The target was an HD domain-containing protein from the Terrabacteria group, possibly one domain of a longer chain.

Target sequence: VPDSSLCKKATELVLELSPKFLFNHCLRTYKFGGLLAQREAMKFDPELFYLGAIFHDLGLTERCDHGHSFEVDSANAADEFLTHHGYPKEKIDIVREAIVLHTSVLAEEKQPEIALVHFGAGFDVGAFH

Starting binder sequence: MKSYILYSELKKFYKEYRKNSSEEATKELHKEFLEVMKEKGVNAKNMTFRKFKKLLMIMLYSQ

Predicted complex (target, then binder):
Amino acid sequence: VPDSSLCKKATELVLELSPKFLFNHCLRTYKFGGLLAQREAMKFDPELFYLGAIFHDLGLTERCDHGHSFEVDSANAADEFLTHHGYPKEKIDIVREAIVLHTSVLAEEKQPEIALVHFGAGFDVGAFH
Amino acid sequence: MKSYILYSELKKFYKEYRKNSSEEATKELHKEFLEVMKEKGVNAKNMTFRKFKKLLMIMLYSQ
Repeated sequence: VPDSSLCKKATELVLELSPKFLFNHCLRTYKFGGLLAQREAMKFDPELFYLGAIFHDLGLTERCDHGHSFEVDSANAADEFLTHHGYPKEKIDIVREAIVLHTSVLAEEKQPEIALVHFGAGFDVGAFH
Repeated sequence: MKSYILYSELKKFYKEYRKNSSEEATKELHKEFLEVMKEKGVNAKNMTFRKFKKLLMIMLYSQ
């Protein structure tokens, strides 16, 4: 977890809302993406990447499921939280895009934080073997 | 707190999923899951096949 008050609060929310196995998947998304970034010498904003990773499956939770795709419901939940905490709009948009695209190969063409959430989440569920 | 029941039942379907994770078999499990949720009075109308499969895949690699 990045050393930031915002990231700590985000972690607390996701842990509260998610069953344990789902929360752990989101943490491993950050860990696996970080290992890839280290191996490939990628530069990235740790806070943006972490927020994308930790929020990316919130739409699978009862509280955040509003009947849209789980990617969209996850992105909307993240947006609400980050907006409430005064996070800059341009950064919120990056986090939203990372979440919306995390199941799409299109993420591979995007900035590091977006690509890393995609790779970390996919690697955790065996999508890149 | 319907999510407690939903995830408890999901674990039972995970056991069948890991035996045969083909698309066809998983679609049948999804239909059966929805029937069980209806019988238990749990609203699962938003549990699409994509969500069901994603959760089963996460469970598979979390074990």

The structures and binding effects described here are plausible, but all were computed and none was measured.

Step 1 put alanine in place of Tyr61, near the end of the binder's helix 3. The variant was predicted to bind better than the starting design and became the parent. Tyr61 had lain against the target's Val125 and Gly126, whereas Ala61 rested on the target's Asp124. Nearby, the binder's Ile58 gained contact with the target's Leu22, while Tyr7 lost its contact with Phe21. A small side chain probably suited this spot better than a bulky ring.

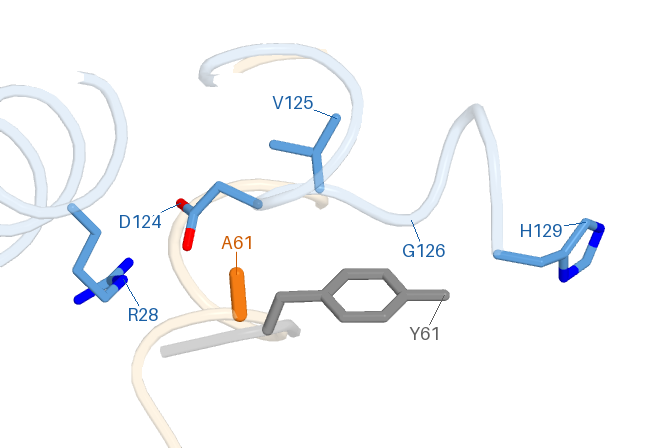
Alanine in place of the binder's Tyr61 (old side chain gray, new one orange), with the target's Arg28, Asp124, Val125, Gly126 and His129 in blue. Throughout, dashed lines are the polar contacts of just the one model drawn; some don't hold up in repeat predictions, and the text doesn't count them.

Step 2 put alanine in place of Lys2, in the loop before helix 1. The change was predicted to bind about as well as the parent, which was kept. Both side chains made only marginal contact with the target's Glu62. Lysine's positive charge, although close to an acid, apparently contributed little from there.

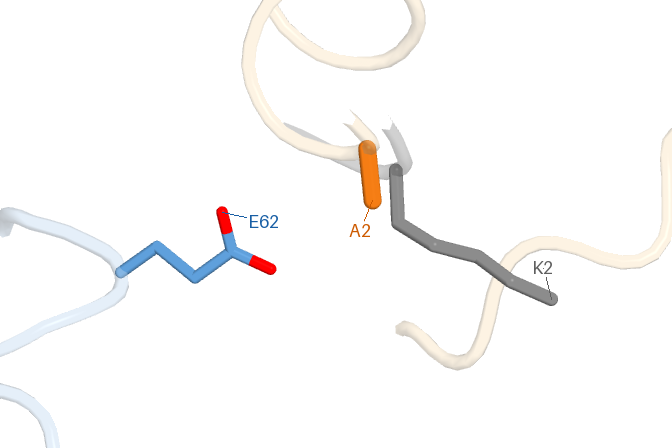
Alanine in place of the binder's Lys2, with the target's Glu62.

Step 3 put isoleucine in place of Lys51 in helix 3. It was predicted to bind far worse, and the parent stayed. Lys51 had touched the target's Leu60 and Phe70 and formed a salt bridge with Asp65. Ile51 kept the two nonpolar contacts but, being uncharged, could not keep the salt bridge, which is the likeliest reason for the loss. The binder's Lys54 also lost its hydrogen bond to the target's His102.

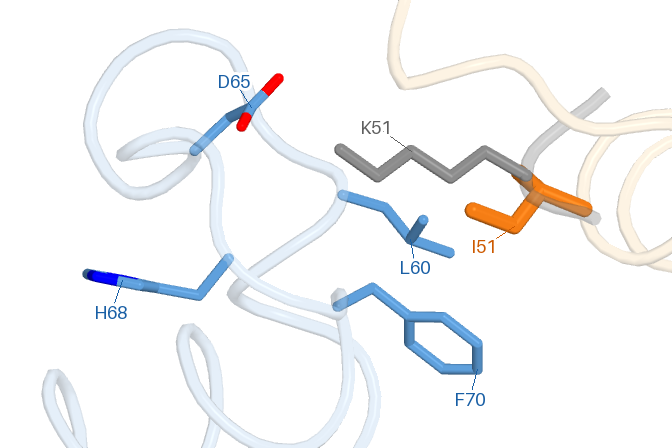
Isoleucine in place of the binder's Lys51, with the target's Leu60, Asp65, His68 and Phe70.

Step 4 put tryptophan in place of Ile58, a helix 3 residue in contact with the target's Phe21, Leu22 and His25. This variant was predicted to bind far worse than the parent and was dropped. The model could not place it reliably on the target, so there were no new contacts to compare. Tryptophan may simply have been too large for the space isoleucine filled.

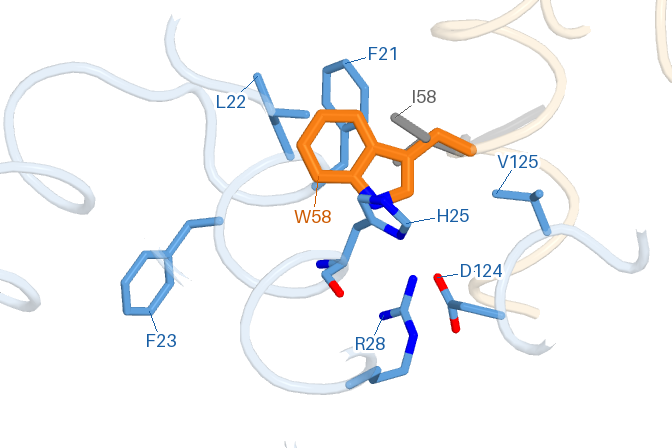
Tryptophan in place of the binder's Ile58, laid onto the earlier design's pose, with the target's Phe21, Leu22, Phe23, His25, Arg28, Asp124 and Val125.

Step 5 put serine in place of Arg50 in helix 3, and the result was predicted to bind far worse. The parent was retained. Arg50 had formed a salt bridge with the target's Glu71 and lain against Phe70; Ser50 had only a faint contact with Phe70. Serine is short and uncharged, so it probably could not replace either interaction.

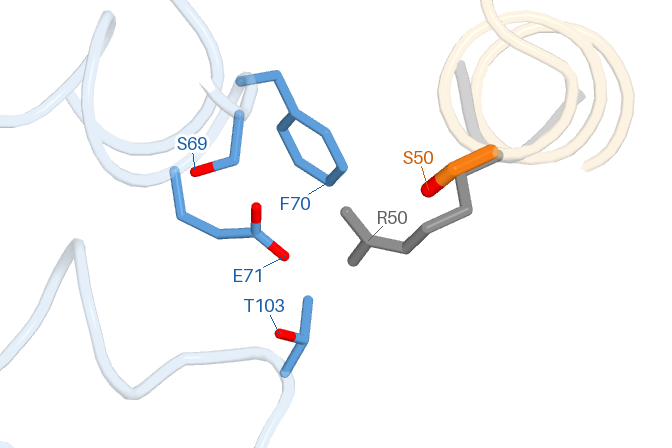
Serine in place of the binder's Arg50, with the target's Ser69, Phe70, Glu71 and Thr103.

Step 6 made two changes: phenylalanine in place of Tyr7 in helix 1, and valine in place of Ile58. Together they were predicted to bind about as well as the parent, which remained in place. Phe7 still touched the target's Pro19 but lost the tyrosine's hydrogen bond to the backbone of Leu60. Val58 kept isoleucine's contacts with Phe21, Leu22 and His25, as might be expected of a slightly smaller nonpolar side chain.

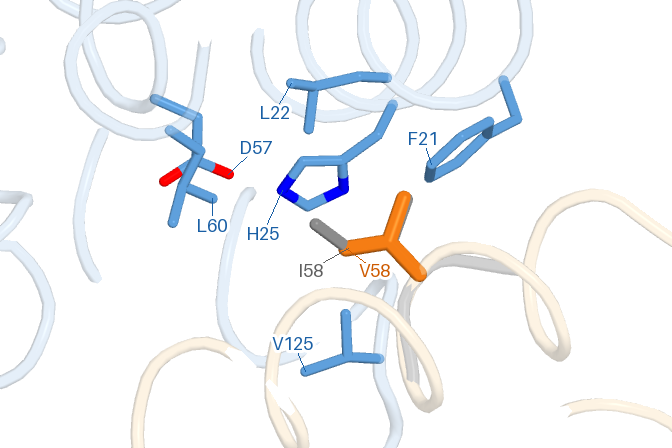
Valine in place of the binder's Ile58, with the target's Phe21, Leu22, His25, Asp57, Leu60 and Val125.

Step 7 combined glycine in place of Lys54 with asparagine in place of Ser62, both in helix 3. The pair was predicted to bind far worse, so the parent stood. Lys54 had formed a salt bridge with the target's Asp57, a hydrogen bond to His102 and a contact with Phe70; Gly54, with no side chain, held none of these. Asn62 kept serine's hydrogen bond to Arg28 and added contact with Phe21. Those contacts cast more suspicion on Gly54, though the two effects were not separated.

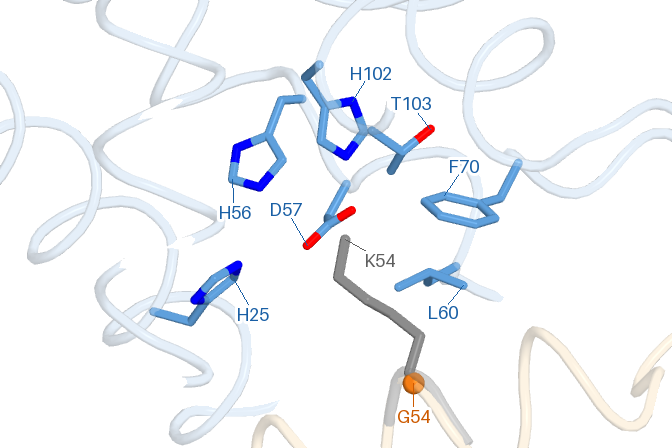
Glycine in place of the binder's Lys54, with the target's His25, His56, Asp57, Leu60, Phe70, His102 and Thr103.

Step 8 paired alanine in place of Asn46, in the loop before helix 3, with phenylalanine in place of Met59 in that helix. The double variant was predicted to bind about as well as the parent and was not carried forward. Ala46 mostly lost asparagine's contact with the target's Asp65. Phe59 stayed against Phe21, which the binder's Lys11 now also touched. Either both changes mattered little or their effects offset each other.

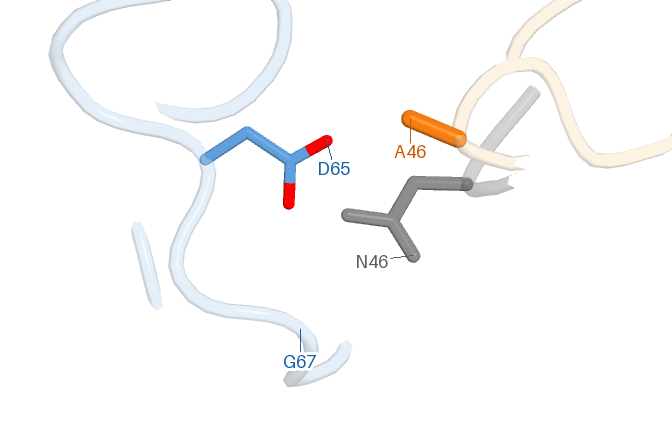
Alanine in place of the binder's Asn46, with the target's Asp65 and Gly67.

Step 9 joined alanine in place of Ser3 in helix 1 to leucine in place of Lys54. Again the predicted binding was about the same, and the parent did not change. Ala3 lost the serine side chain's hydrogen bond to the target's Glu62 but kept the one from its own backbone. Leu54 gave up the links to Asp57 and His102, touching Leu60 and Phe70 instead. That nonpolar contact may have made up for the lost charge.

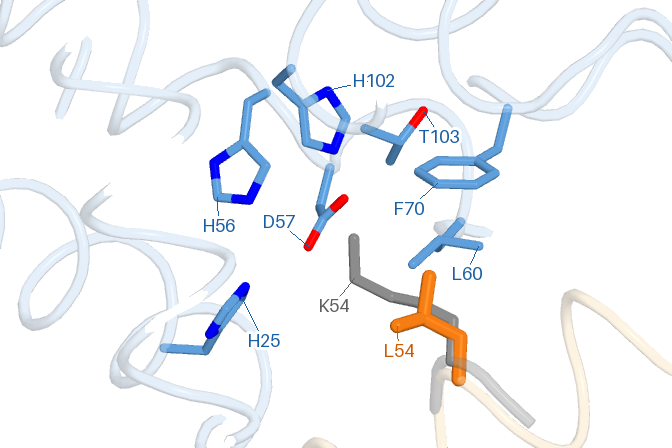
Leucine in place of the binder's Lys54, with the target's His25, His56, Asp57, Leu60, Phe70, His102 and Thr103.

Step 10 put glutamate in place of Lys54, and was predicted to bind far worse than the parent, which was kept. Glu54 still touched the target's Phe70, but the salt bridge with Asp57 was replaced by two negative charges close together. Their repulsion is a likely cause.

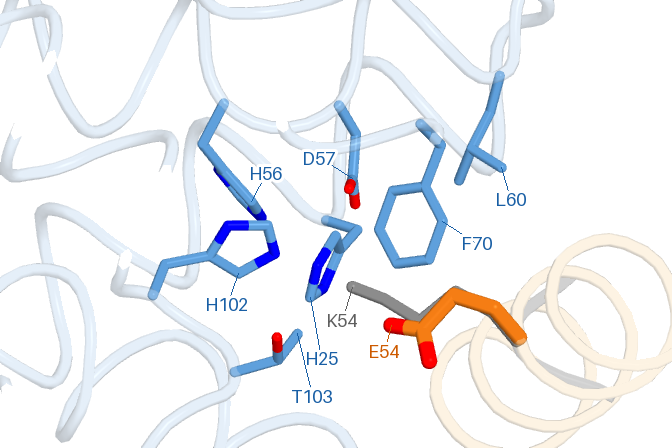
Glutamate in place of the binder's Lys54, with the target's His25, His56, Asp57, Leu60, Phe70, His102 and Thr103.

Step 11 put arginine in place of Leu55 in helix 3. The variant was predicted to bind worse, leaving the parent unchanged. Arg55 kept leucine's contacts with the target's Phe21 and Leu60 and even added a hydrogen bond to the backbone of Leu60. Elsewhere, however, Tyr7 lost its own bond to that backbone, and Ser3 lost its backbone hydrogen bond to Glu62. A charged side chain was probably a poor match for these nonpolar neighbors.

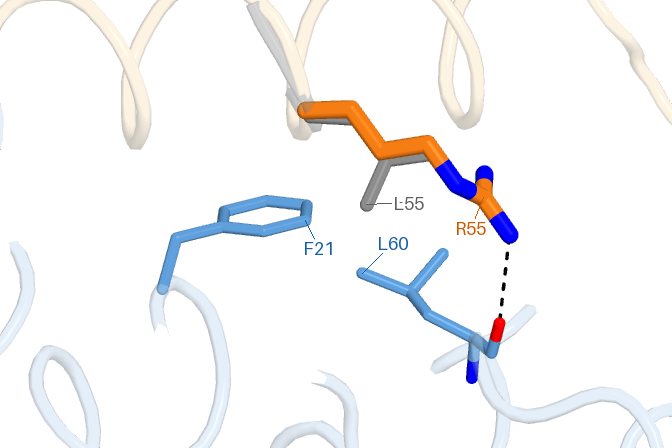
Arginine in place of the binder's Leu55, with the target's Phe21 and Leu60.

Step 12 put leucine in place of Met57, in helix 3. Predicted binding was about equal to the parent's, and the parent went forward unaltered. Both side chains lay against the target's Val125. They are similar in size and both nonpolar, which fits the lack of any clear effect.

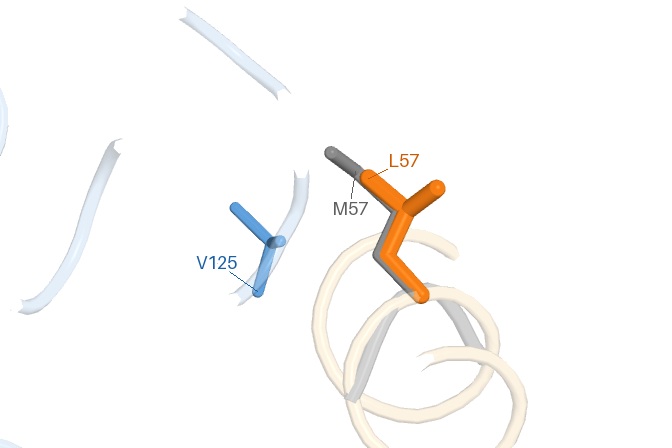
Leucine in place of the binder's Met57, with the target's Val125.

Step 13 returned to Lys51, this time with methionine in its place. The change was predicted to bind worse, and the parent was kept. Like isoleucine, Met51 held on to the target's Leu60 and Phe70 but lost the salt bridge with Asp65, again pointing to the value of the positive charge. The contacts did not explain why methionine was predicted to do less harm than isoleucine.

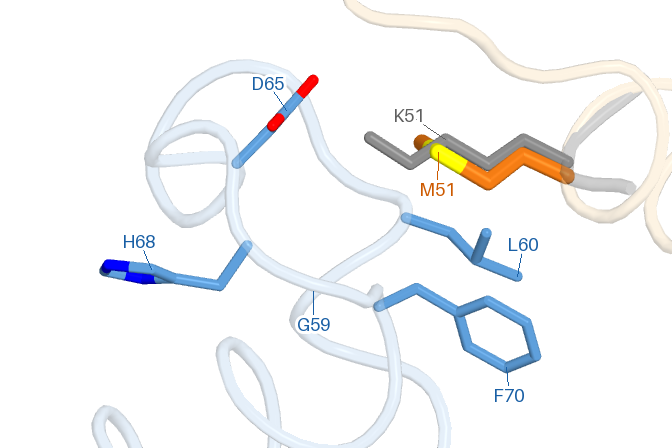
Methionine in place of the binder's Lys51, with the target's Gly59, Leu60, Asp65, His68 and Phe70.

Step 14 put lysine in place of Ala61, the residue introduced in step 1. It was predicted to bind worse than the parent and was set aside. Lys61 touched the target's Asp124 and Val125, yet no salt bridge with Asp124 appeared. As with the original tyrosine, a larger side chain seemed not to suit this position.

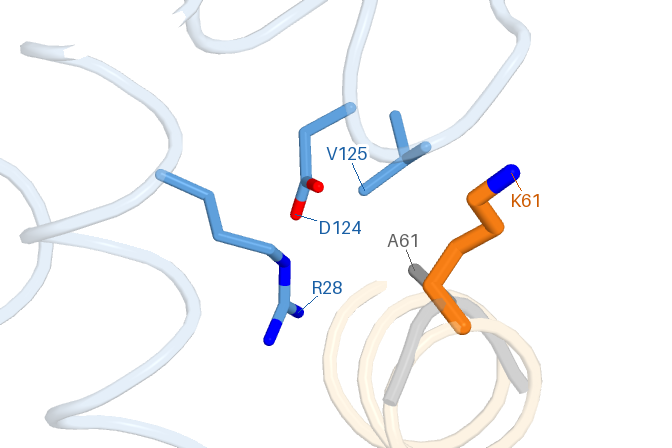
Lysine in place of the binder's Ala61, with the target's Arg28, Asp124 and Val125.

Step 15 put aspartate in place of Ser62, close to the end of helix 3. This variant was predicted to bind better and became the new parent. Ser62 had made one hydrogen bond to the target's Arg28. Asp62 formed a salt bridge with Arg28, a hydrogen bond to Asn24 and a contact with Phe21. The pairing of opposite charges probably accounted for much of the gain.

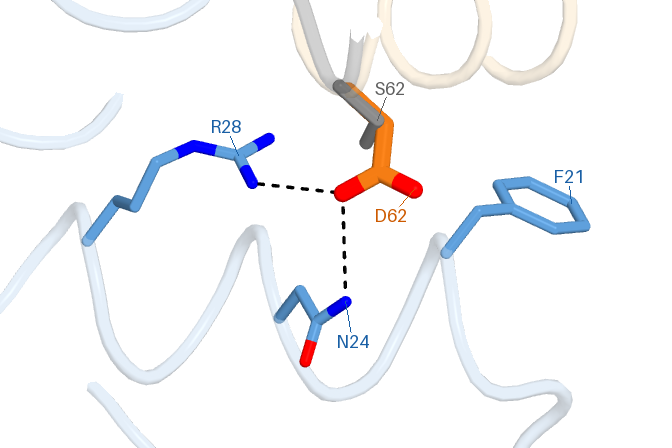
Aspartate in place of the binder's Ser62, with the target's Phe21, Asn24 and Arg28.

Step 16 put phenylalanine in place of Tyr7 and asparagine in place of Ile58. The pair was predicted to bind far worse, and the parent stayed. Phe7 again lost the hydrogen bond to the backbone of Leu60. Asn58 still touched the target's Phe21, Leu22 and His25 and gained a hydrogen bond to Asp57. Since Phe7 had been tolerated alongside Val58 in step 6, asparagine was the likelier problem, perhaps because its polar group sat poorly beside Phe21 and Leu22.

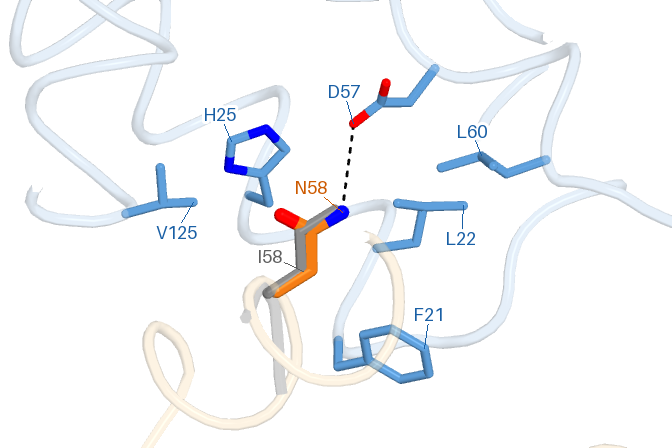
Asparagine in place of the binder's Ile58, with the target's Phe21, Leu22, His25, Asp57, Leu60 and Val125.

Step 17 put glycine in place of Met59 and phenylalanine in place of Asp62. Together they were predicted to bind far worse, so the parent was retained. Gly59 had no lasting contact with the target. Phe62 still touched Phe21 but lost the salt bridge with Arg28 and the hydrogen bond to Asn24. Both changes removed contacts, and their shares of the loss could not be told apart.

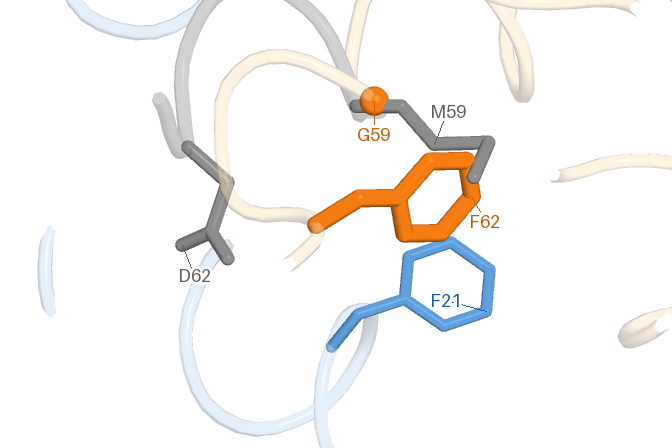
Glycine in place of the binder's Met59 and phenylalanine in place of Asp62, with the old binder laid onto the new pose and the target's Phe21.

Step 18 put tyrosine in place of Lys54 and isoleucine in place of Met59. The double variant was predicted to bind better than the parent and replaced it. Tyr54 gave up lysine's salt bridge but formed hydrogen bonds to the target's His25 and Asp57 and touched Asp57, Leu60, Phe70, Val125 and Phe128. Ile59 kept the contact with Phe21. Tyrosine's mix of aromatic ring and polar group may have suited these neighbors, though the two changes were never tested apart.

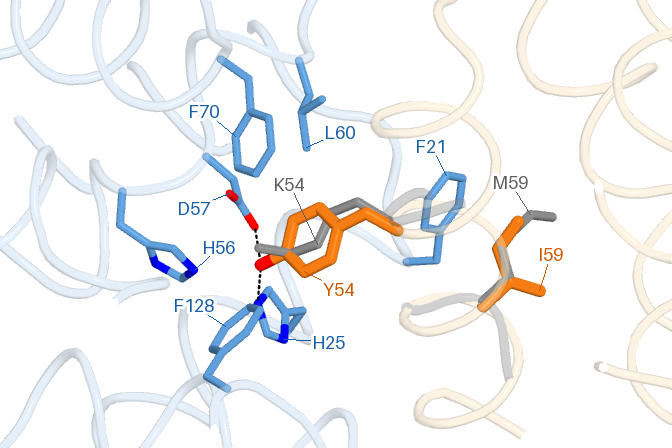
Tyrosine in place of the binder's Lys54 and isoleucine in place of Met59, with the target's Phe21, His25, His56, Asp57, Leu60, Phe70 and Phe128.

Step 19 put glutamine in place of Asp62. It was predicted to bind worse, and the parent held. Gln62 touched the target's Phe21 and made a hydrogen bond to its backbone, but lost the links to Arg28 and Asn24. Being neutral, glutamine could not pair with arginine's charge. The binder's Tyr54 also lost contact with Val125 and Phe128.

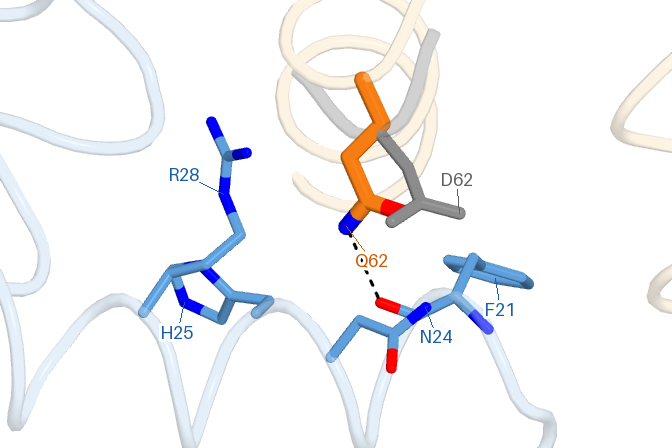
Glutamine in place of the binder's Asp62, with the target's Phe21, Asn24, His25 and Arg28.

The best design was therefore the one from step 18, carrying Ala61, Asp62, Tyr54 and Ile59. It was predicted to bind far better than the starting design.

Final binder sequence: MKSYILYSELKKFYKEYRKNSSEEATKELHKEFLEVMKEKGVNAKNMTFRKFKYLLMIILADQ

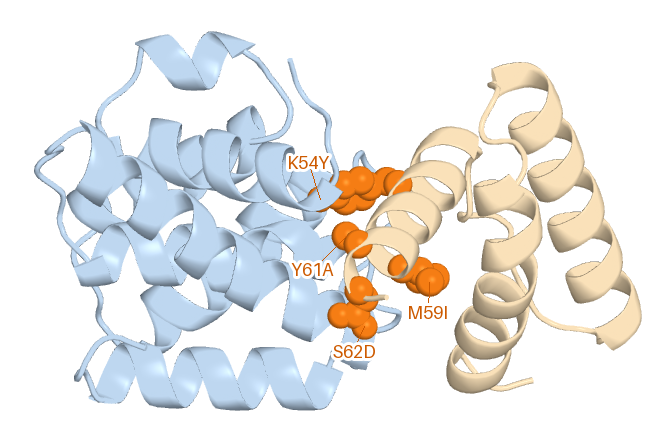
The whole final complex, with the target in pale blue, the binder in pale orange and the side chains that differ from the start as orange spheres.

For this target, the predictions favor a binder whose third helix carries most of the interface, with charges matched to the target's own. They favor a positive side chain at position 51 to face Asp65, arginine at 50 to face Glu71, and aspartate at 62 to face Arg28. At position 58 they favor a mid-sized nonpolar side chain against Phe21 and Leu22: valine appeared tolerable, tryptophan did not, and asparagine looked unfavorable. Leucine is preferred to arginine at 55, while leucine and methionine seem interchangeable at 57.

Position 54 favors a side chain that can reach Leu60 and Phe70. Tyrosine there accompanied a predicted gain, although isoleucine at 59 arrived with it; leucine appeared acceptable, glutamate beside Asp57 was unfavorable, and glycine was suspect. Position 61 favors small alanine over tyrosine or lysine. Lys2 seems free to change, and positions 3, 7 and 46 showed some tolerance, but only in paired changes. The predictions advise against removing a charge that has a partner, placing a negative charge near Asp57, or forcing bulk into positions 58 and 61.